Engineer: The target is a DUF2917 domain-containing protein from Burkholderiales: MKDHSDTHPTVRRMLWLPAGRISRLNGRARLRVTRGLIWLTVDGQLDDHMLSVGERFTLHRGDHAMLQALDATAGLEIVEPAPAGWPRRLLAMLRGVERRLAGATS

The starting minibinder, 67 residues long, is: MFEGLSEEERLELLVRLYAQILVNLIEQEEYYRRRGDEDPMWQRAVRRARARFREYVAELARVEAAA

Predicted structure:
């Protein structure tokens, strides 16, 4: 039963968002509003969400979200997976950048 | 977060909030568009916020007419 360890790494960070400021957040994450009021929408979903202090939201792999601070500076605690081993992840990002640069010359 | 509000008060707050959301989205969409960032996610977010705003305005109007 060695697979029950909590060794799956996550990164916890704080996001401070001035009133009216919009941030885009992509991929798997768990959010908790620590201050203020946030409007959140996930692309491809019809529902939108008004989140106040203490409320949580879960983003899944492949989600693309917009967050907007309302009235006052908002704070969010964000827990997301740590980046994969950088050699593989770095290669994937470089391949994507190269593809976009080739397309952008048109 | 609407605790202690009447239905009319809740709708008034929602109308105000969605008006703010919509204005901010339109301004941010225009800002990024001028700089070449035309991600369709912006337009979809604006449409969603506008739809919600219209829904709450209509509901508020119905509540006020019934009063």
């Amino acid at each position: 039963m060695k697979d029950h360890s909590d060794t799956h790494p996550t990164v916890r960070r704080m996001l401070w968002l001035p009133a009216g400021r919009i941030s885009r957040l992509n991929g798997r994450a768990r959010l908790r509003v620590t201050r203020g009021l946030i409007w959140l929408t996930v692309d491809g979903q019809l529902d939108d969400h008004m989140l106040s202090v203490g409320e949580r939201f879960t983003l899944h792999r492949g989600d693309h979200a917009m967050l907007q601070a309302l009235d006052a500076t908002a704070g969010l605690e964000i827990v997301e997976p740590a980046p994969a081993g950088w050699p593989r992840r770095l290669l994937a990002m470089l391949r994507g950048v190269e593809r976009r640069l080739a397309g952008a010359t048109s | 977060m609407f605790e202690g509000l009447s239905e009319e008060e809740r709708l008034e707050l929602l109308v105000r909030l969605y008006a703010q959301i919509l204005v901010n989205l339109i301004e941010q969409e225009e800002y990024y568009r001028r700089r070449g960032d035309e991600d369709p996610m912006w337009q979809r977010a604006v449409r969603r916020a506008r739809a919600r705003f219209r829904e709450y305005v209509a509901e508020l109007a119905r509540v006020e007419a019934a009063a």

Where does it sit?

Analyst: Its two helices lie across the target's strands and loops, covering hydrophobic Ile22, Trp39, Met50, Met66 and Leu70, with charged Arg24, Asp43, Asp48 and Asp71 nearby. Every structure and binding effect here is computed, not measured.

Engineer: The first variant has asparagine in place of Leu25, which rests on target Ile22 and Trp39, and tyrosine in place of Met41, which lies against target Asp43, His64, Ala65 and Met66. Does the binder hold on any differently?

Analyst: Yes, its predicted hold weakens, and it has no reliable placement. Lost hydrophobic contact or added bulk could be responsible.

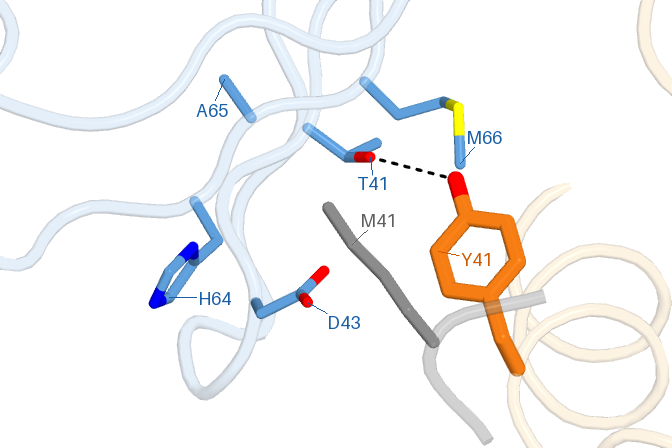
Tyrosine in place of Met41 near target Asp43, His64 and Met66, with the old side chain gray, the new orange and target residues blue. These views use one predicted model apiece and draw its polar contacts as dashes; the description keeps to bonds found in a majority of the models.

Engineer: Take asparagine in place of Gln28, which touches target Ile22, and histidine in place of Arg52, salt-bridged to target Asp48. Is the target bound more firmly?

Analyst: Far more firmly, by prediction. Asn28 keeps the Ile22 contact, His52 hydrogen-bonds to the target's Leu46 backbone, and binder Arg48 gains a salt bridge to target Asp43. Shorter side chains may fit better, though neither earns the credit alone. This becomes the parent sequence.

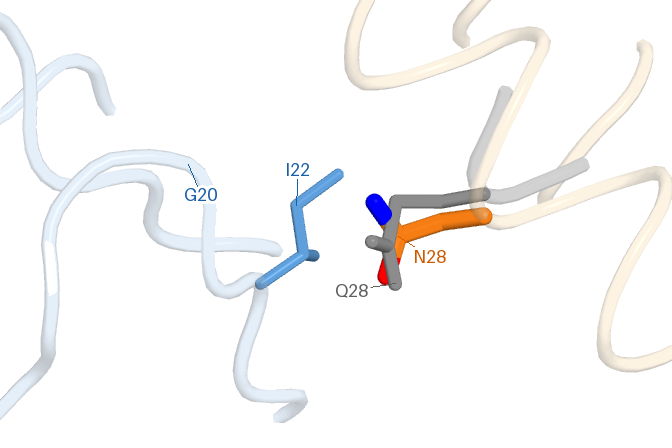
Asparagine in place of Gln28, with target Gly20 and Ile22.

Engineer: Next is leucine in place of Tyr18, which hydrogen-bonds to target Asp48 and touches Met50, with tryptophan in place of Met41. Would a colleague be right to expect poorer binding?

Analyst: Yes, predicted binding is far poorer, with no dependable pose. Leucine lacks the hydroxyl, and tryptophan may crowd methionine's spot.

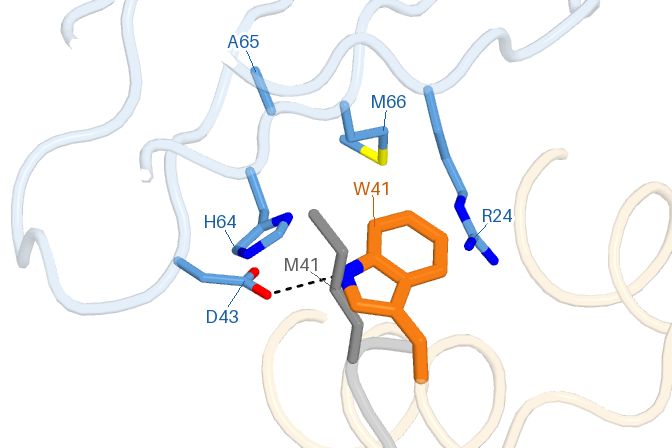
Tryptophan in place of Met41, with target Asp43, His64 and Met66.

Engineer: Give a verdict on asparagine in place of Asp39 and glycine in place of Arg44, which form salt bridges to target Arg24 and Asp43 respectively.

Analyst: Much looser in the model. Both bridges go, and binder Trp42 leaves target Arg24. Losing charge probably hurts, and glycine may also destabilise the second helix.

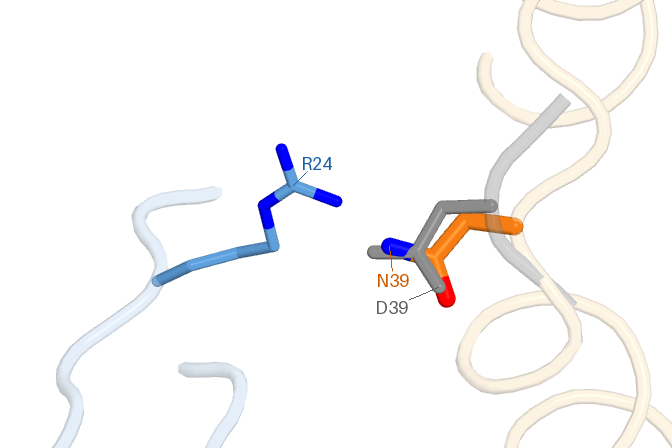
Asparagine in place of Asp39, with target Arg24.

Engineer: Categorise glutamate in place of Arg16, which grazes target Asp71, with phenylalanine in place of Ala45, which grazes target Thr41 and Met66.

Analyst: Strongly affinity-reducing, as computed. Glu16 makes no lasting contact, perhaps repelled by Asp71. Phe45 reaches Met66, but binder Leu25 loses target Ile22 and binder Asp37 loses target Arg24, suggesting the ring displaces the helices.

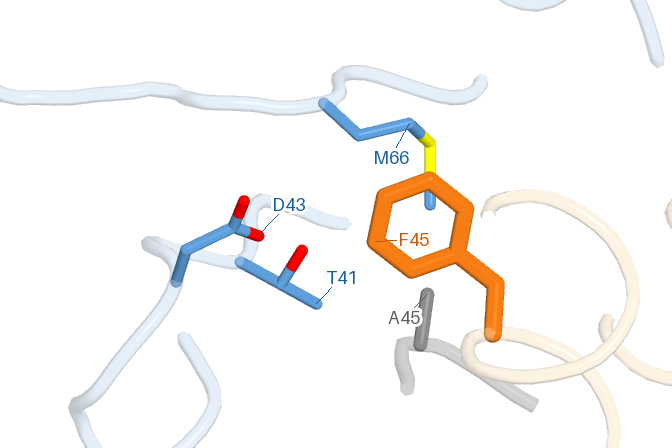
Phenylalanine in place of Ala45, with target Thr41, Asp43 and Met66.

Engineer: Consider leucines in place of Asn28, against target Ile22, and Arg48, which bonds to target Thr41, Asp43 and the Gln45 backbone. Help or harm?

Analyst: They are predicted to harm badly, leaving the pose uncertain. Leucine's side chain cannot reproduce arginine's polar network, which is one likely cause.

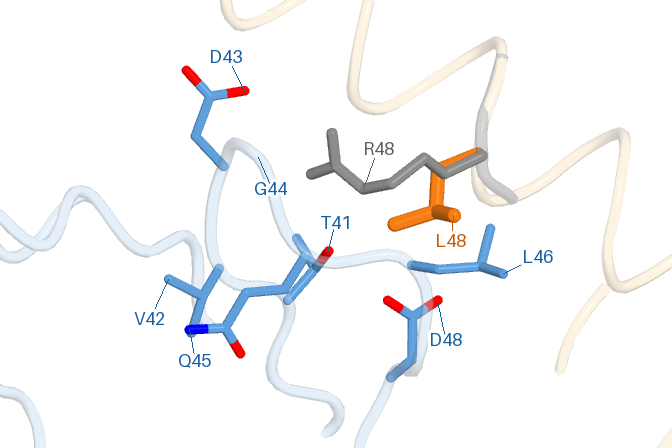
Leucine in place of Arg48, laid onto the earlier design's pose, with target Thr41, Asp43 and Gln45.

Engineer: Suppose proline goes in place of Met1, which touches target Leu37, and isoleucine in place of Val46, which has no lasting target contact. Does the hold change?

Analyst: Yes, the modelled hold improves. Pro1 keeps Leu37, and Ile46 stays off the target. Binder Phe2 gains target Met50, and Asn28 hydrogen-bonds to the target's Ile22 backbone. Proline may stiffen the chain's start, or isoleucine may steady the fold. Both enter the parent sequence.

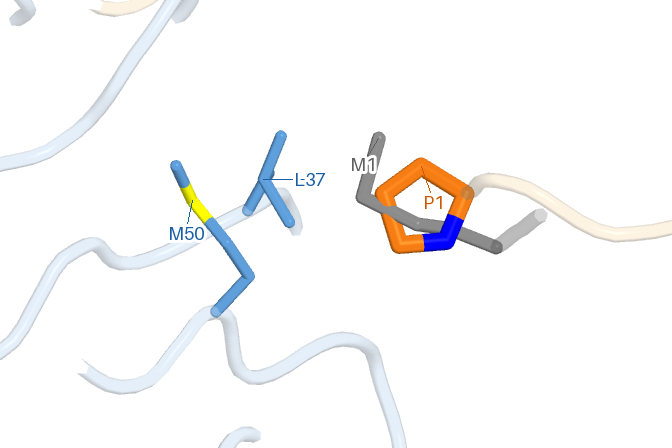
Proline in place of Met1, with target Leu37 and Met50.

Engineer: Now serine in place of Tyr18, currently hydrogen-bonded to target Trp39 and Asp48, and valine in place of Ile21, which contacts target Trp39 and Leu70. Firmer than the parent sequence?

Analyst: No, less firm in the prediction. Ser18 loses contact, apparently too short to deliver its hydroxyl. Val21 keeps Trp39 but trades Leu70 for target Gln68.

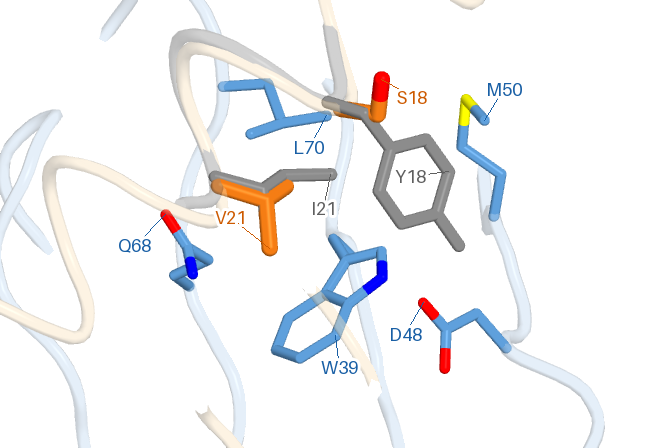
Valine in place of Ile21 and serine in place of Tyr18, with target Trp39, Asp48, Gln68 and Leu70.

Engineer: Take alanine in place of Asn24, which touches target Gly20 and hydrogen-bonds to Gln68, and arginine in place of Leu25, on target Ile22 and Trp39. Better or poorer?

Analyst: Far poorer, computationally. Ala24 only skims the surface. Arg25 hydrogen-bonds to target Thr41 and Gln68 but leaves Trp39. Those bonds may not repay putting a charge on a hydrophobic patch.

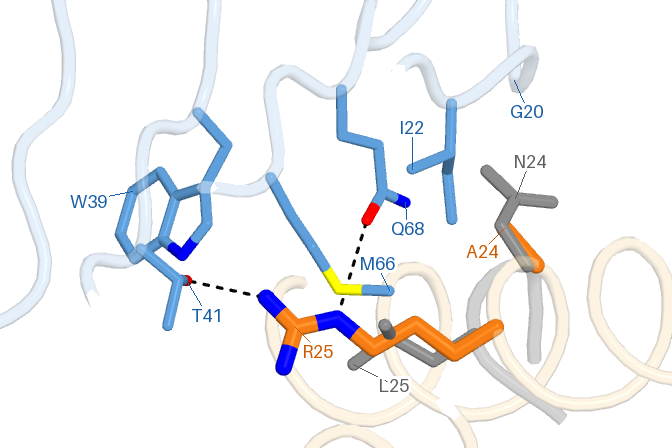
Arginine in place of Leu25 and alanine in place of Asn24, with target Ile22, Trp39, Thr41 and Gln68.

Engineer: What is the verdict on valine in place of Tyr32, which brushes target Ile22 and Arg24, with tyrosine in place of Met41, beside target His64 and Met66?

Analyst: Much looser, the model says. Val32 loses contact. Tyr41 hydrogen-bonds to the target backbone at Thr41, Asp43 and Met66, yet binder Asn28 loses its backbone bonds to target Gly20 and Ile22. Accommodating the ring may shift the binder.

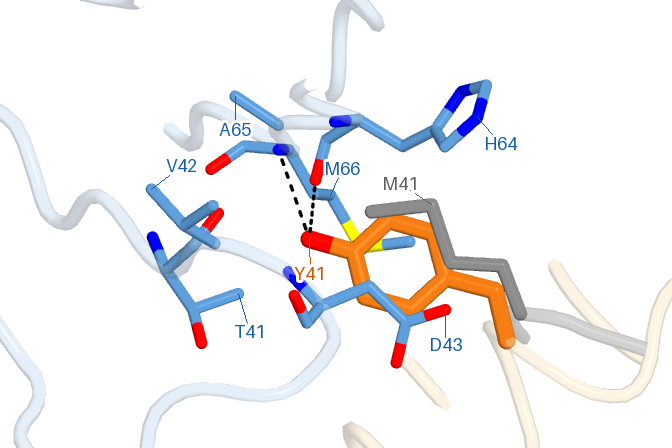
Tyrosine in place of Met41, with target Thr41, Asp43, His64 and Met66.

Engineer: Categorise phenylalanine in place of Leu17, which contacts target Met50 and Leu70, with asparagine in place of Gln20, hydrogen-bonded to target Asp71.

Analyst: About affinity-neutral by prediction, so the parent sequence stays. Phe17 adds target Leu37, while the shorter Asn20 loses Asp71. A gain and a loss may cancel.

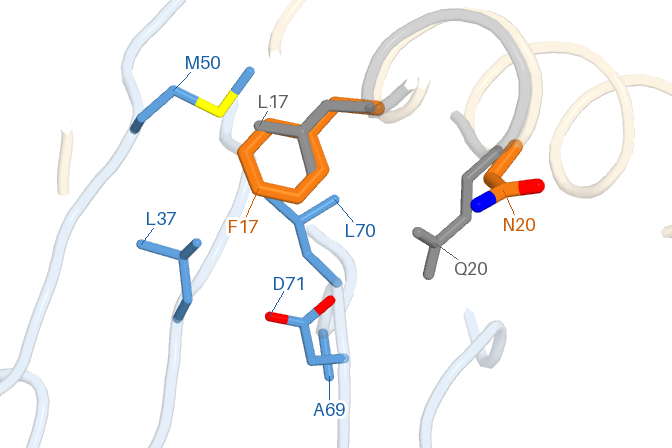
Phenylalanine in place of Leu17 and asparagine in place of Gln20, with target Leu37, Met50, Leu70 and Asp71.

Engineer: Does glutamine in place of Tyr18, bonded to target Trp39 and Asp48, help or harm alongside glutamate in place of Asp39, paired with target Arg24?

Analyst: The pair greatly harms predicted binding. Gln18 has no stable contact, and Glu39 hardly reaches Arg24. Keeping polarity or charge seems insufficient without the matching shape.

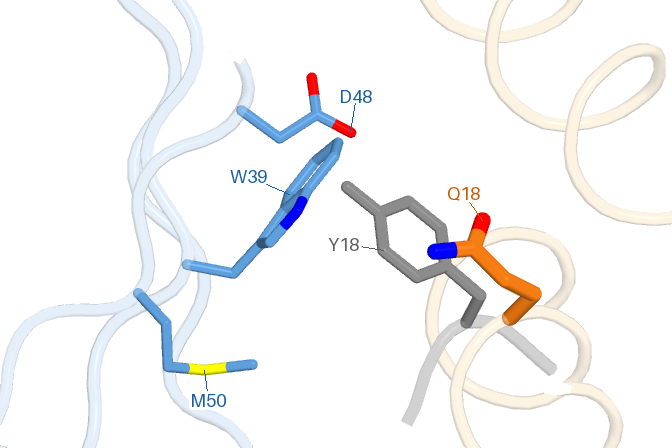
Glutamine in place of Tyr18, with target Trp39, Asp48 and Met50.

Engineer: Try glutamate in place of Arg16, now salt-bridged to target Asp71, and leucine in place of Met41, spanning target Asp43 and His64 through Met66. Any difference in hold?

Analyst: Yes, the computed hold slips. Glu16 loses the bridge. Leu41 keeps Asp43 and His64 but misses Ala65 and Met66, perhaps lacking methionine's flexible reach.

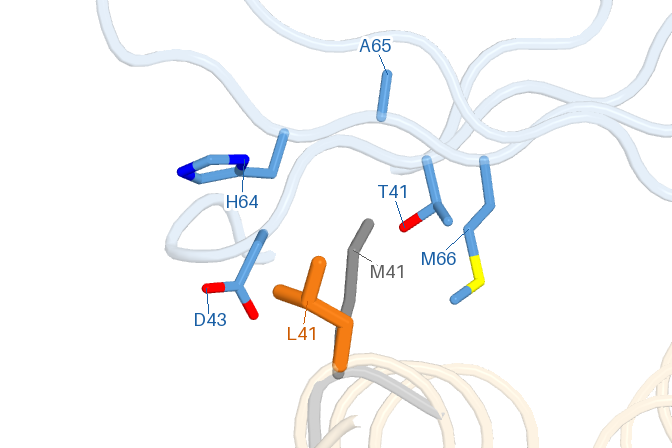
Leucine in place of Met41, with target Asp43, His64, Ala65 and Met66.

Engineer: With phenylalanine in place of Tyr32, lightly touching target Ile22 and Arg24, and valine in place of Arg44, bridged to target Asp43, is binding firmer?

Analyst: No, it is predicted to be about as firm, and neither is kept. Phe32 grazes Arg24, Val44 loses the bridge, and binder Asp39 gains a hydrogen bond to target His64. That bridge seems dispensable here, so the earlier loss with Gly44 may reflect glycine itself or the accompanying Asn39.

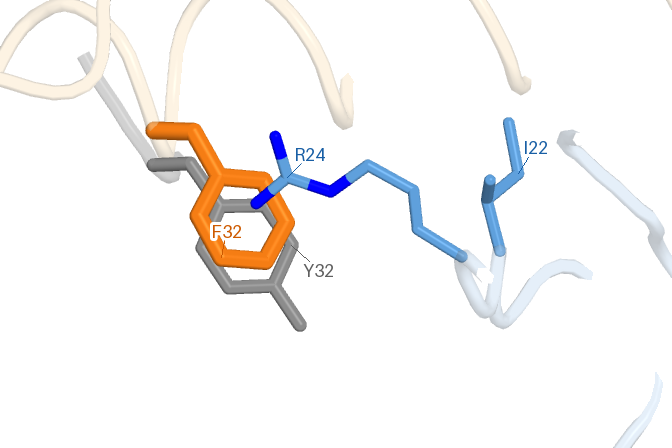
Phenylalanine in place of Tyr32, with target Ile22 and Arg24.

Engineer: Take tryptophan in place of Ile21, on target Trp39 and Leu70, and leucine in place of Asn24, bonded to target Gln68. Is binding stronger, comparable or poorer?

Analyst: Predicted binding is far poorer, and no pose is trustworthy. Tryptophan may be too large here, and leucine cannot supply the side-chain hydrogen bond.

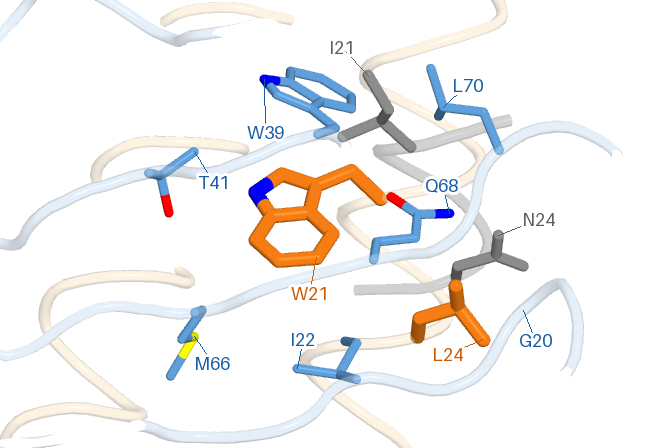
Tryptophan in place of Ile21 and leucine in place of Asn24, with target Trp39, Gln68 and Leu70.

Engineer: Give a verdict on methionine in place of Pro1, on target Leu37, with threonine in place of Asp37, salt-bridged to target Arg24.

Analyst: Looser, as modelled. Met1 still touches Leu37, but Thr37 loses the bridge. The contacts that binder Phe2 and Asn28 gained when proline arrived also vanish, so either substitution could be responsible.

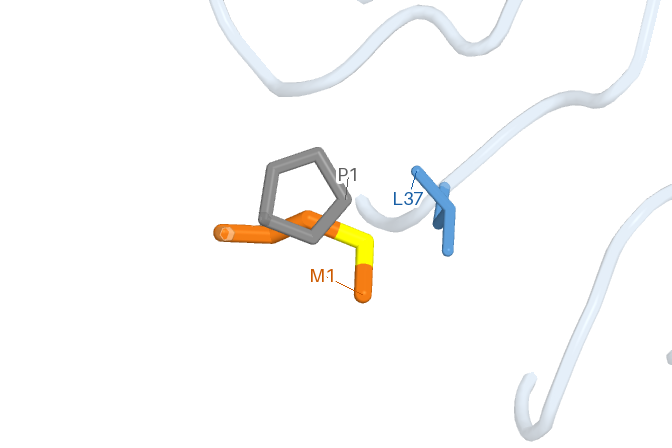
Methionine in place of Pro1, with target Leu37.

Engineer: Which design comes out best overall?

Analyst: The parent sequence carrying Pro1, Asn28, Ile46 and His52. It has a confidently modelled interface and far better predicted binding than the start: PFEGLSEEERLELLVRLYAQILVNLIENEEYYRRRGDEDPMWQRAIRRARAHFREYVAELARVEAAA

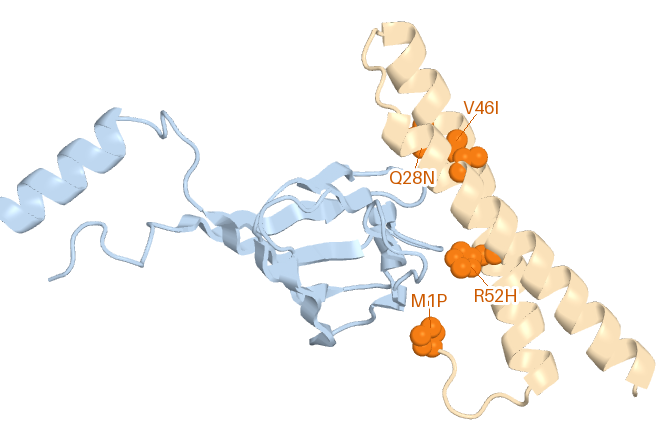
The final complex, with the target pale blue, the binder pale orange and side chains differing from the start as orange spheres.

Engineer: What does this target want from a binder?

Analyst: Substitutions come in pairs, so preferences at single positions are inferences. The predictions favor hydrophobic side chains at binder positions 17, 21 and 25, covering target Ile22, Trp39, Met50 and Leu70. They favor flexible Met41 and aromatic Trp42 around target Met66, and Tyr18 reaching target Trp39 and Asp48.

Among polar contacts, they favor binder asparagines at 24 and 28 for target Gln68 and the Gly20 and Ile22 backbone, and aspartates at 37 and 39 for target Arg24. Binder Arg16 and Arg48 complement target Asp71 and Asp43, while His52 meets the target's Leu46 backbone.

They disfavor large rings at binder positions 21, 41 and 45, polar residues at 25, an acid at 16, and losing Tyr18. Positions 17, 20 and 44 appear more forgiving.